# Shaping a minibinder against a LysR substrate-binding domain

The starting design is a 91-residue minibinder that lays one strand alongside a strand of its target, a LysR substrate-binding domain-containing protein from Stenotrophomonas, and rests its first helix on a target helix. Every structure and effect on binding described here is computed, not measured.

Target sequence: MQRDELAILHLLPEELGGTCAAENRVFVPPWVAAQKRSIDLLTVLPMMRAGKLNRYSAVPVFRGSSFVPAEIAIHAQDPAGFATTIDIW

Starting design: SPADYFPDEVEVRNLPGGRRVVTVTARPRSPVHLSDAEVVRDFWEIVRHFREKRRRAASGRLSPEDERKYRWYLAMAEEYERLLEEERRAQ

Predicted complex (target, then binder):
């Protein structure tokens, strides 16, 4: 198999105010996009709605010359804390 | 100043090494746009990834952290599928 599929991922999801601006987009494998949506919408968002989290960041880490991040570090806080990393490659 | 860090503001920073930080300091304002069917599809996509990762691992095993994630997504995929099927039959 020589063809790999990539999806466009919004670092800040639309539900949290993210836009289609280029700085908010990264290319990732589809399973990464699925996992990021699960984290954002099923874990972070409910905690934000409950008032347990008020800050959110998603940081892609790039290695070498690849335009696909090797990991995405997700943090949310204030007053509670949540952190996880999606290890891509 | 507190106003520089507070709600209803999105901040995007580009850091050294090509890192990008997106910070939200406000409560969510939009409804969730992911249907139950899309959630189930996403869970199975993640499960498939972990199964393939395990298959390719030299040890034939996932790390303890990946095993925990795998088991969680598998349980969610199966439970959500069951609930969706029950809802369809009730209609």
């Amino acid at each position: 198999m020589q063809r790999d599929e990539l999806a466009i991922l919004h670092l800040l999801p639309e539900e949290l105010g993210g836009t289609c601006a280029a700085e908010n987009r990264v290319f990732v494998p589809p399973w990464v996009a699925a996992q990021k949506r699960s984290i954002d919408l099923l874990t972070v968002l409910p905690m934000m709605r409950a008032g347990k989290l008020n800050r959110y960041s998603a940081v892609p880490v790039f290695r070498g010359s690849s335009f696909v991040p090797a990991e995405i570090a997700i943090h949310a806080q204030d007053p509670a804390g949540f952190a996880t990393t999606i290890d891509i490659w | 100043s507190p106003a520089d860090y507070f709600p209803d503001e999105v901040e995007v920073r580009n850091l050294p090494g090509g890192r990008r930080v997106v910070t939200v300091t406000a409560r969510p304002r939009s409804p969730v746009h992911l249907s139950d069917a899309e959630v189930v599809r996403d869970f199975w996509e993640i499960v498939r990834h972990f199964r393939e990762k395990r298959r390719r691992a030299a040890s034939g095993r996932l790390s303890p952290e990946d095993e925990r994630k795998y088991r969680w997504y598998l349980a969610m995929a199966e439970e959500y599928e069951r609930l969706l099927e029950e809802e369809r039959r009730a209609q």

The binder's Val22 and Val24 make backbone hydrogen bonds with target Ala58 and Tyr56. Its Ile46 and His49 meet target Ala34 and Trp31, while its Asp42 forms a salt bridge with target Arg37. Each trial makes substitutions in the best design so far and is compared with it.

## 1. What do Arg20Leu and His33Tyr do?

The pair is predicted to be deleterious and is dropped. Binder Arg20 hydrogen-bonds to the backbone of target Ala22, Glu23 and Arg25, which a leucine side chain cannot do, while binder His33 only grazes target Glu15. The variant has no reliable pose, so blaming the lost bonds is an inference.

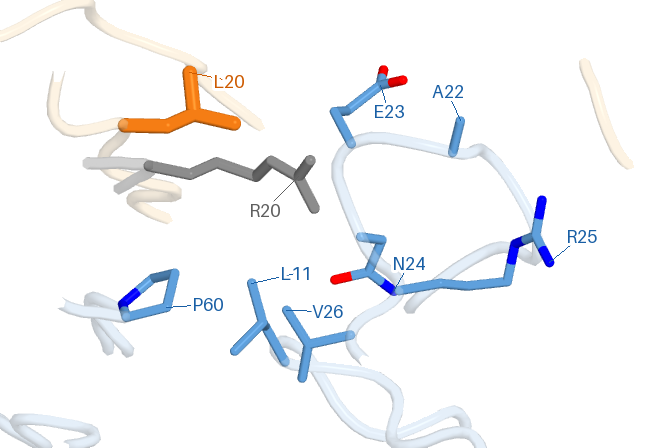
Arg20Leu near target Ala22, Glu23 and Arg25, with the old side chain gray, the new one orange and target residues blue. Throughout, dashed lines are the polar contacts of just the one model drawn; a bond that most other predictions lack is treated as absent in the text.

## 2. How do Val24Ile, Arg27Glu and Ile46Gln fare?

They rank far worse and are discarded. Beforehand, binder Val24 contacts target Leu12, binder Arg27 skims target Arg49, and binder Ile46 sits against target Ala34 and Gln35. Polar glutamine may suit that last patch poorly, but the variant cannot be placed confidently and the cause stays open.

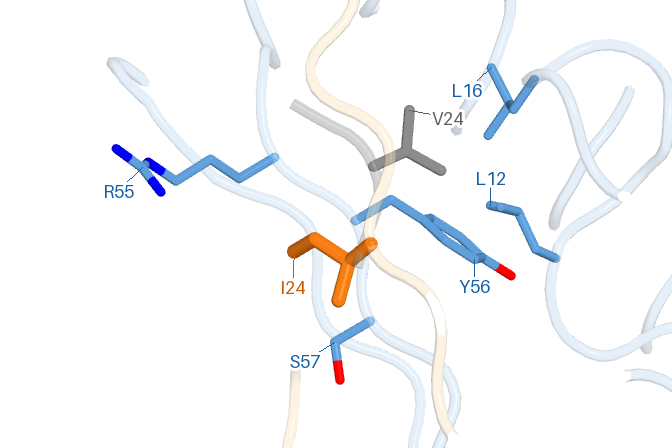
Val24Ile beside target Leu12, Leu16 and Tyr56.

## 3. What follows from Arg13Gln and Val24Phe?

The modelled interface improves, and both are kept. Binder position 13 has no lasting target contact either way. Binder Phe24 retains valine's contact with target Leu12 and backbone bond to target Tyr56, and its ring may fill this greasy site more fully. Elsewhere, binder Arg29 gains a backbone bond to target Glu15, while binder Val22 leaves target Leu12. Neither substitution is tested alone.

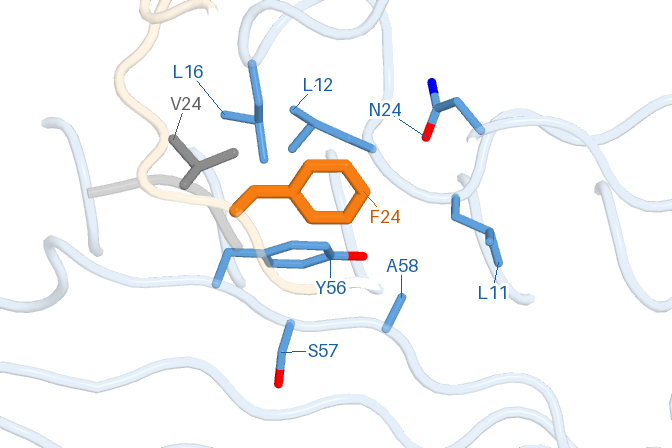
Val24Phe among target Leu12, Leu16 and Tyr56.

## 4. What happens with Ala26Leu and Leu84Ala?

Together they are expected to reduce affinity and are set aside. Binder Ala26 lies against target Met48, whereas binder Leu84, in the second helix, has no steady partner on the target. Shortening it could weaken the binder's own fold, but no dependable pose emerges to show what happens.

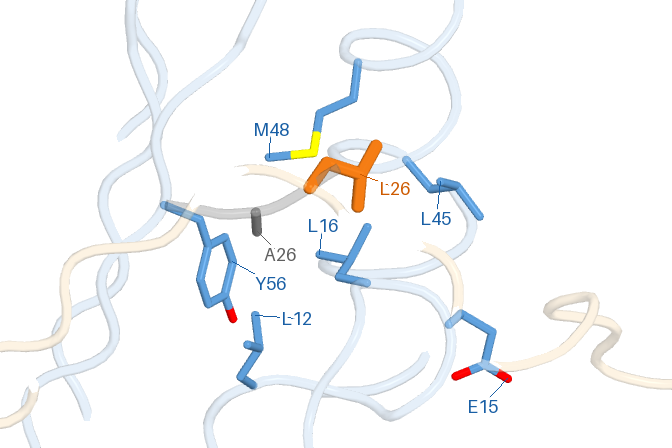
Ala26Leu, overlaid on the earlier pose, near target Leu16, Met48 and Tyr56.

## 5. What about Gly18Phe and Pro28Met?

This variant ranks worse, lacks a trustworthy pose and is dropped. Binder Gly18 only brushes target Phe62, but binder Pro28 nestles against target Leu45, Met48 and Arg49. Replacing either glycine or proline changes the shapes a backbone can adopt, so either could be responsible.

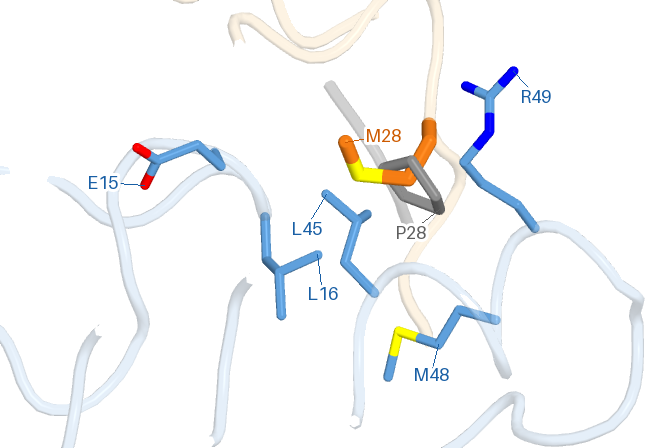
Pro28Met by target Leu45, Met48 and Arg49.

## 6. What do Thr23Trp, Ala26Leu and Ser30Gly bring?

The trio is predicted to be beneficial and is carried forward. Where binder Thr23 rests on target Ser57, tryptophan spreads its broad ring across target Arg55, Tyr56, Ser57, His75 and Gln77. Binder Leu26 reaches beyond target Met48 into a largely hydrophobic pocket including Leu16, Leu53 and Tyr56, and forms a backbone bond with target Asn54. Binder Gly30 gives up serine's backbone bond to target Arg49.

The added burial plausibly explains the gain, though the credit cannot be divided. Ala26Leu also appears in trial 4, so a substitution's company matters.

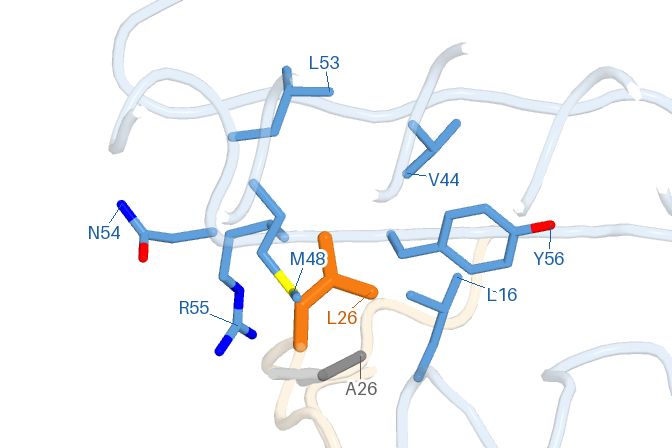
Ala26Leu among target Leu16, Met48, Leu53 and Tyr56.

## 7. What does Pro28Asp do alone?

The modelled interface deteriorates sharply, so proline stays. Binder Pro28 leans on target Met48; aspartate makes no stable contact, and the binder docks differently. A charged, more flexible residue probably suits this loop and its nonpolar neighbour poorly.

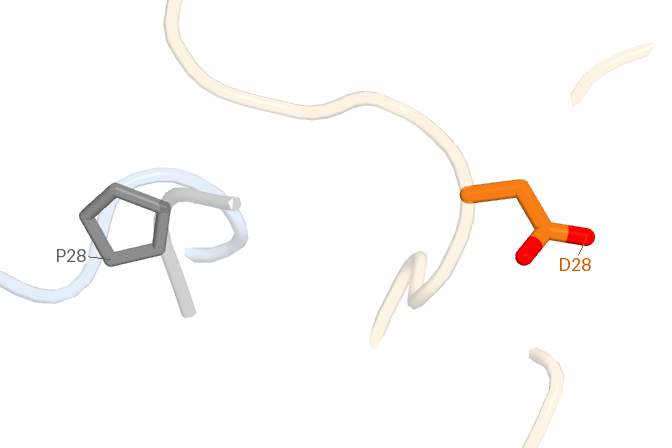
Pro28Asp, with the earlier binder overlaid on the variant's pose and no target residue near enough to draw.

## 8. How do Arg27Phe, Ile46Ala and His49Tyr compare?

They rank far worse, yield no credible pose and are discarded. Binder Arg27 makes backbone bonds with target Leu16 and Gly17, binder Ile46 covers target Ala34 and Gln35, and binder His49 both packs against and hydrogen-bonds to target Trp31. Alanine may leave a gap and tyrosine may crowd the tryptophan, but their effects cannot be separated.

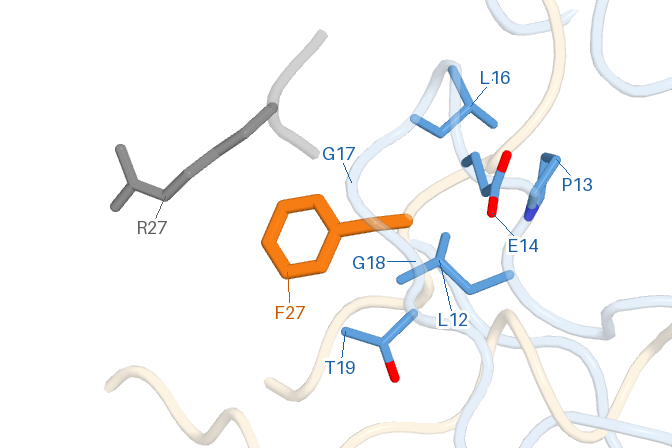
Arg27Phe, overlaid on the earlier pose, near target Leu16 and Gly17.

## 9. What does Val21Leu change?

It is expected to enhance affinity and is kept. Binder Val21 scarcely reaches target Ser57 and Val59, while the longer leucine settles against target His75. Binder Val22 and Trp23 also gain contacts, with target Val59 and Ala76 respectively. This lone substitution suggests that extra nonpolar reach helps seat the strand.

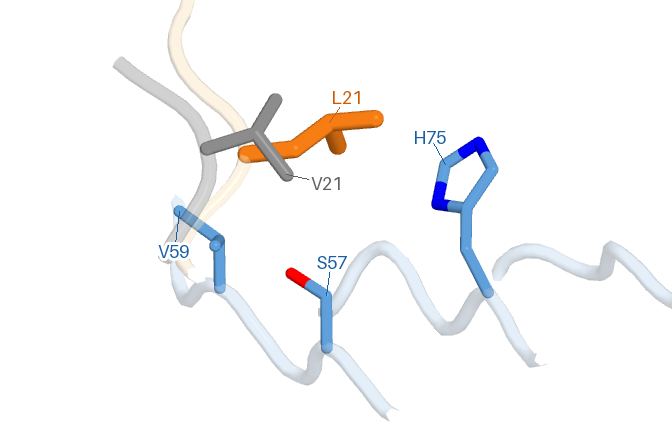
Val21Leu beside target Ser57, Val59 and His75.

## 10. What comes of Glu9Asp, Glu45Met and Ser59Gly?

The design ranks better and keeps all three. Binder Met45 holds glutamate's contacts with target Trp31 and Ala34 and adds Pro30, so an uncharged chain may suit this nonpolar patch. Binder position 9 loses a faint contact with target Arg55, and position 59 has no steady contact before or after. Methionine is the likeliest contributor, though it is not isolated.

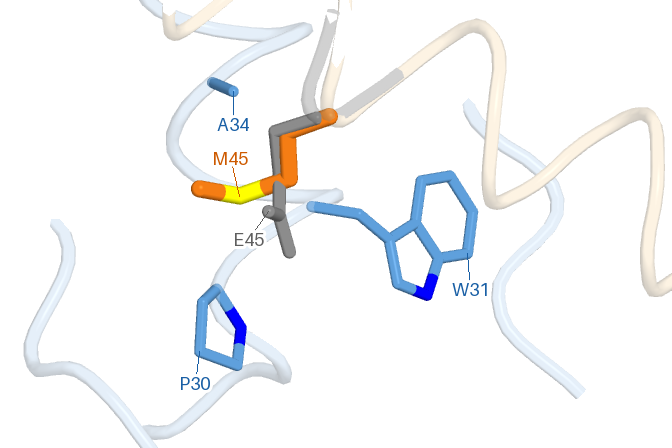
Glu45Met against target Pro30, Trp31 and Ala34.

## 11. How do Asp4Glu, Tyr5Glu and Trp23Thr play out?

They are predicted to be strongly deleterious and are dropped. Binder Thr23 only skims target Tyr56 and Ser57, vacating most of the surface tryptophan covers. Binder Glu5 loses tyrosine's packing with target Ala21 and Glu23, and Glu4 loses aspartate's light touch on target Thr19 and Cys20. Binder Leu21 also leaves target His75. Removing the two aromatic rings probably accounts for much of the decline.

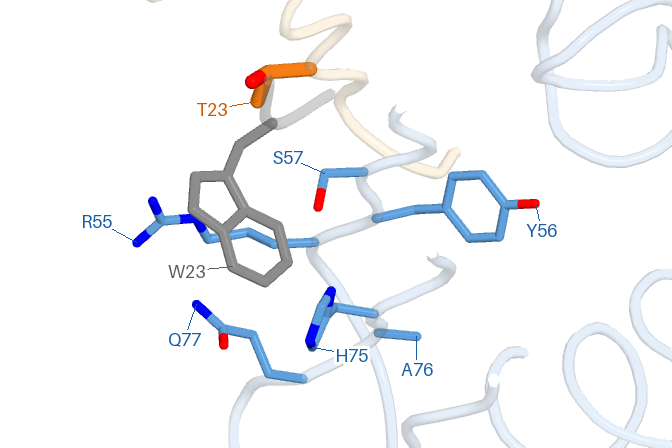
Trp23Thr over target Arg55, Ser57, His75 and Gln77.

## 12. What does Pro28Asp do in the present design?

Again it ranks far worse and is discarded. The contact with target Met48 disappears and the binder adopts another pose, so the gains made since trial 7 do not compensate.

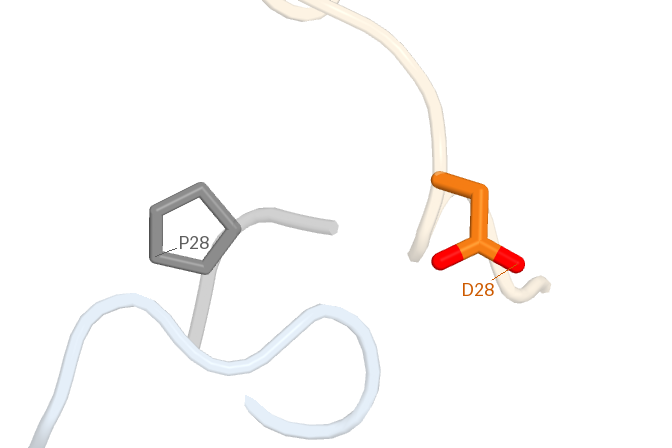
Pro28Asp, with the earlier binder superposed on the variant's pose and no target residue within drawing range.

## 13. What is the effect of Glu11Ser, Arg20Glu and Leu21Asp?

The modelled interface deteriorates, and none is kept. Binder Ser11 loses glutamate's salt bridge to target Arg55, and binder Asp21 loses leucine's packing on target His75. Binder position 20 grazes target Val59 either way, while binder Arg19 loses its salt bridge to target Glu71. The result fits a nonpolar preference at position 21, although the lost charge pairs may matter too.

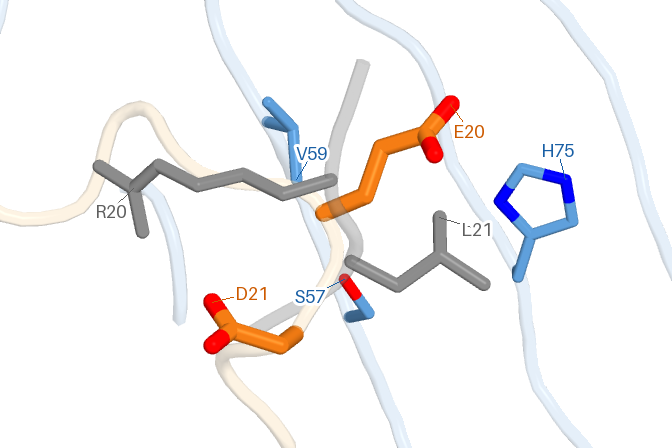
Leu21Asp and Arg20Glu near target Ser57, Val59 and His75.

## 14. Where do Arg20Lys and Arg29Glu lead?

They are expected to reduce affinity greatly and are dropped. Binder position 20 merely trades a glancing contact with target Val59 for one with Arg55. Binder Arg29 lies against target Glu14 and hydrogen-bonds to the backbone of target Glu15 and Gly17. Glutamate loses all of this, and the pose shifts. Repulsion from the acidic target residues is a plausible cause.

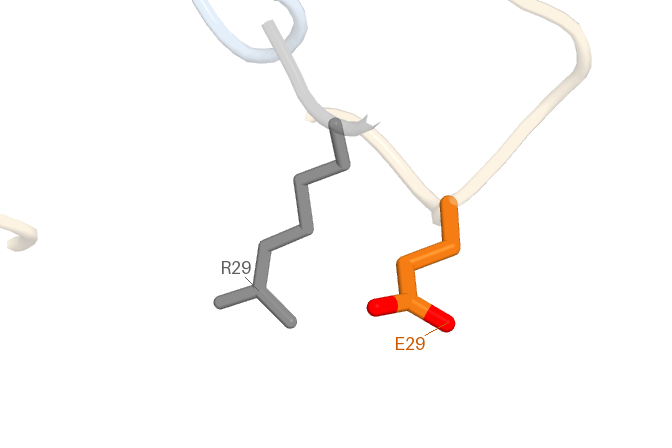
Arg29Glu, with the earlier binder overlaid on the variant's pose and no target residue close enough to show.

## 15. What results from Val39Lys and Ile46Val?

The pair is predicted to be beneficial and is kept. Binder position 39 still only brushes target Leu42, and the smaller binder Val46 preserves the packing on target Ala34 and Gln35. Binder Tyr73 gains contact with target Ser38, but the contacts do not clearly explain the improvement.

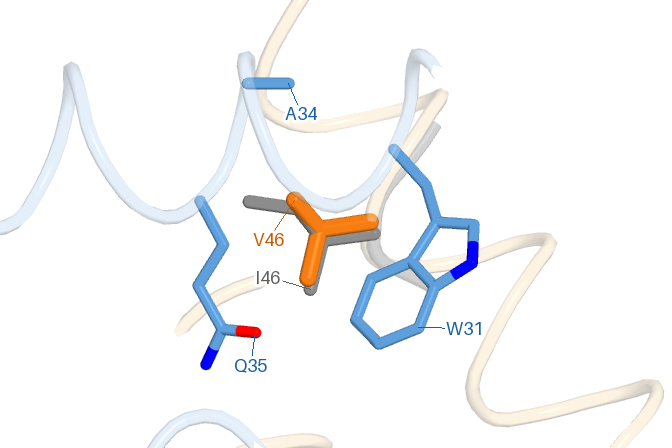
Ile46Val by target Trp31, Ala34 and Gln35.

## 16. What do Ser1Met, Leu26Phe and Arg41Gln do?

They rank far worse and are discarded. Binder position 1 has no steady target contact either way, and binder Gln41 removes a positive charge near target Arg37. The binder docks differently, with its Phe26 on target Val59, outside the pocket leucine fills. The rigid ring may fit that pocket poorly, though it is not tested alone.

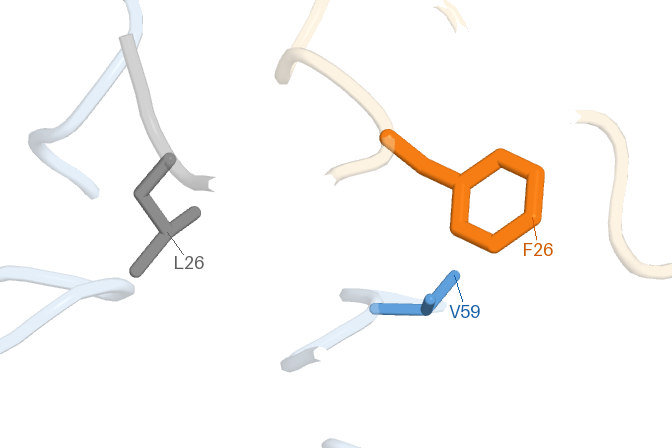
Leu26Phe near target Val59, with the earlier binder overlaid on the variant's pose.

## The resulting design

The best design overall comes from trial 15 and combines the substitutions of trials 3, 6, 9, 10 and 15. It ranks far better than the start, with a confidently predicted interface.

Final design: SPADYFPDDVEVQNLPGGRRLVWFTLRPRGPVHLSDAEKVRDFWMVVRHFREKRRRAAGGRLSPEDERKYRWYLAMAEEYERLLEEERRAQ

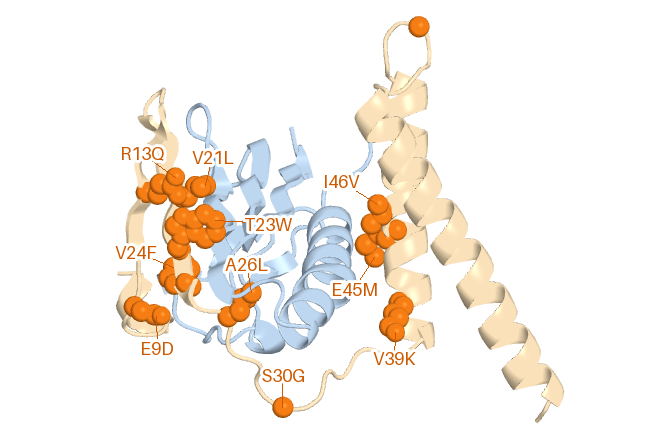
The whole final complex, with the target pale blue, the binder pale orange and side chains that differ from the start as orange spheres.

## What this target wants

The predictions favor a binder strand paired with target Asn54 and Tyr56 and furnished with substantial hydrophobic side chains. These are leucine at 21 against target His75, tryptophan at 23 across the target's sheet, phenylalanine at 24 on target Leu12, and leucine at 26 in the pocket by target Met48. In the following loop they favor binder Pro28 and Arg29, the latter beside target Glu14 and Glu15.

On the binder's first helix, they favor nonpolar Met45 and Val46 around target Ala34, with His49 on target Trp31. Salt bridges from binder Glu11 and Asp42 to target Arg55 and Arg37 supplement this packing.

The clearest thing to avoid is aspartate at binder position 28. Acidic residues at 5, 21 or 29, a return to threonine at 23, and phenylalanine at 26 also look unfavorable, though each is seen only alongside other substitutions.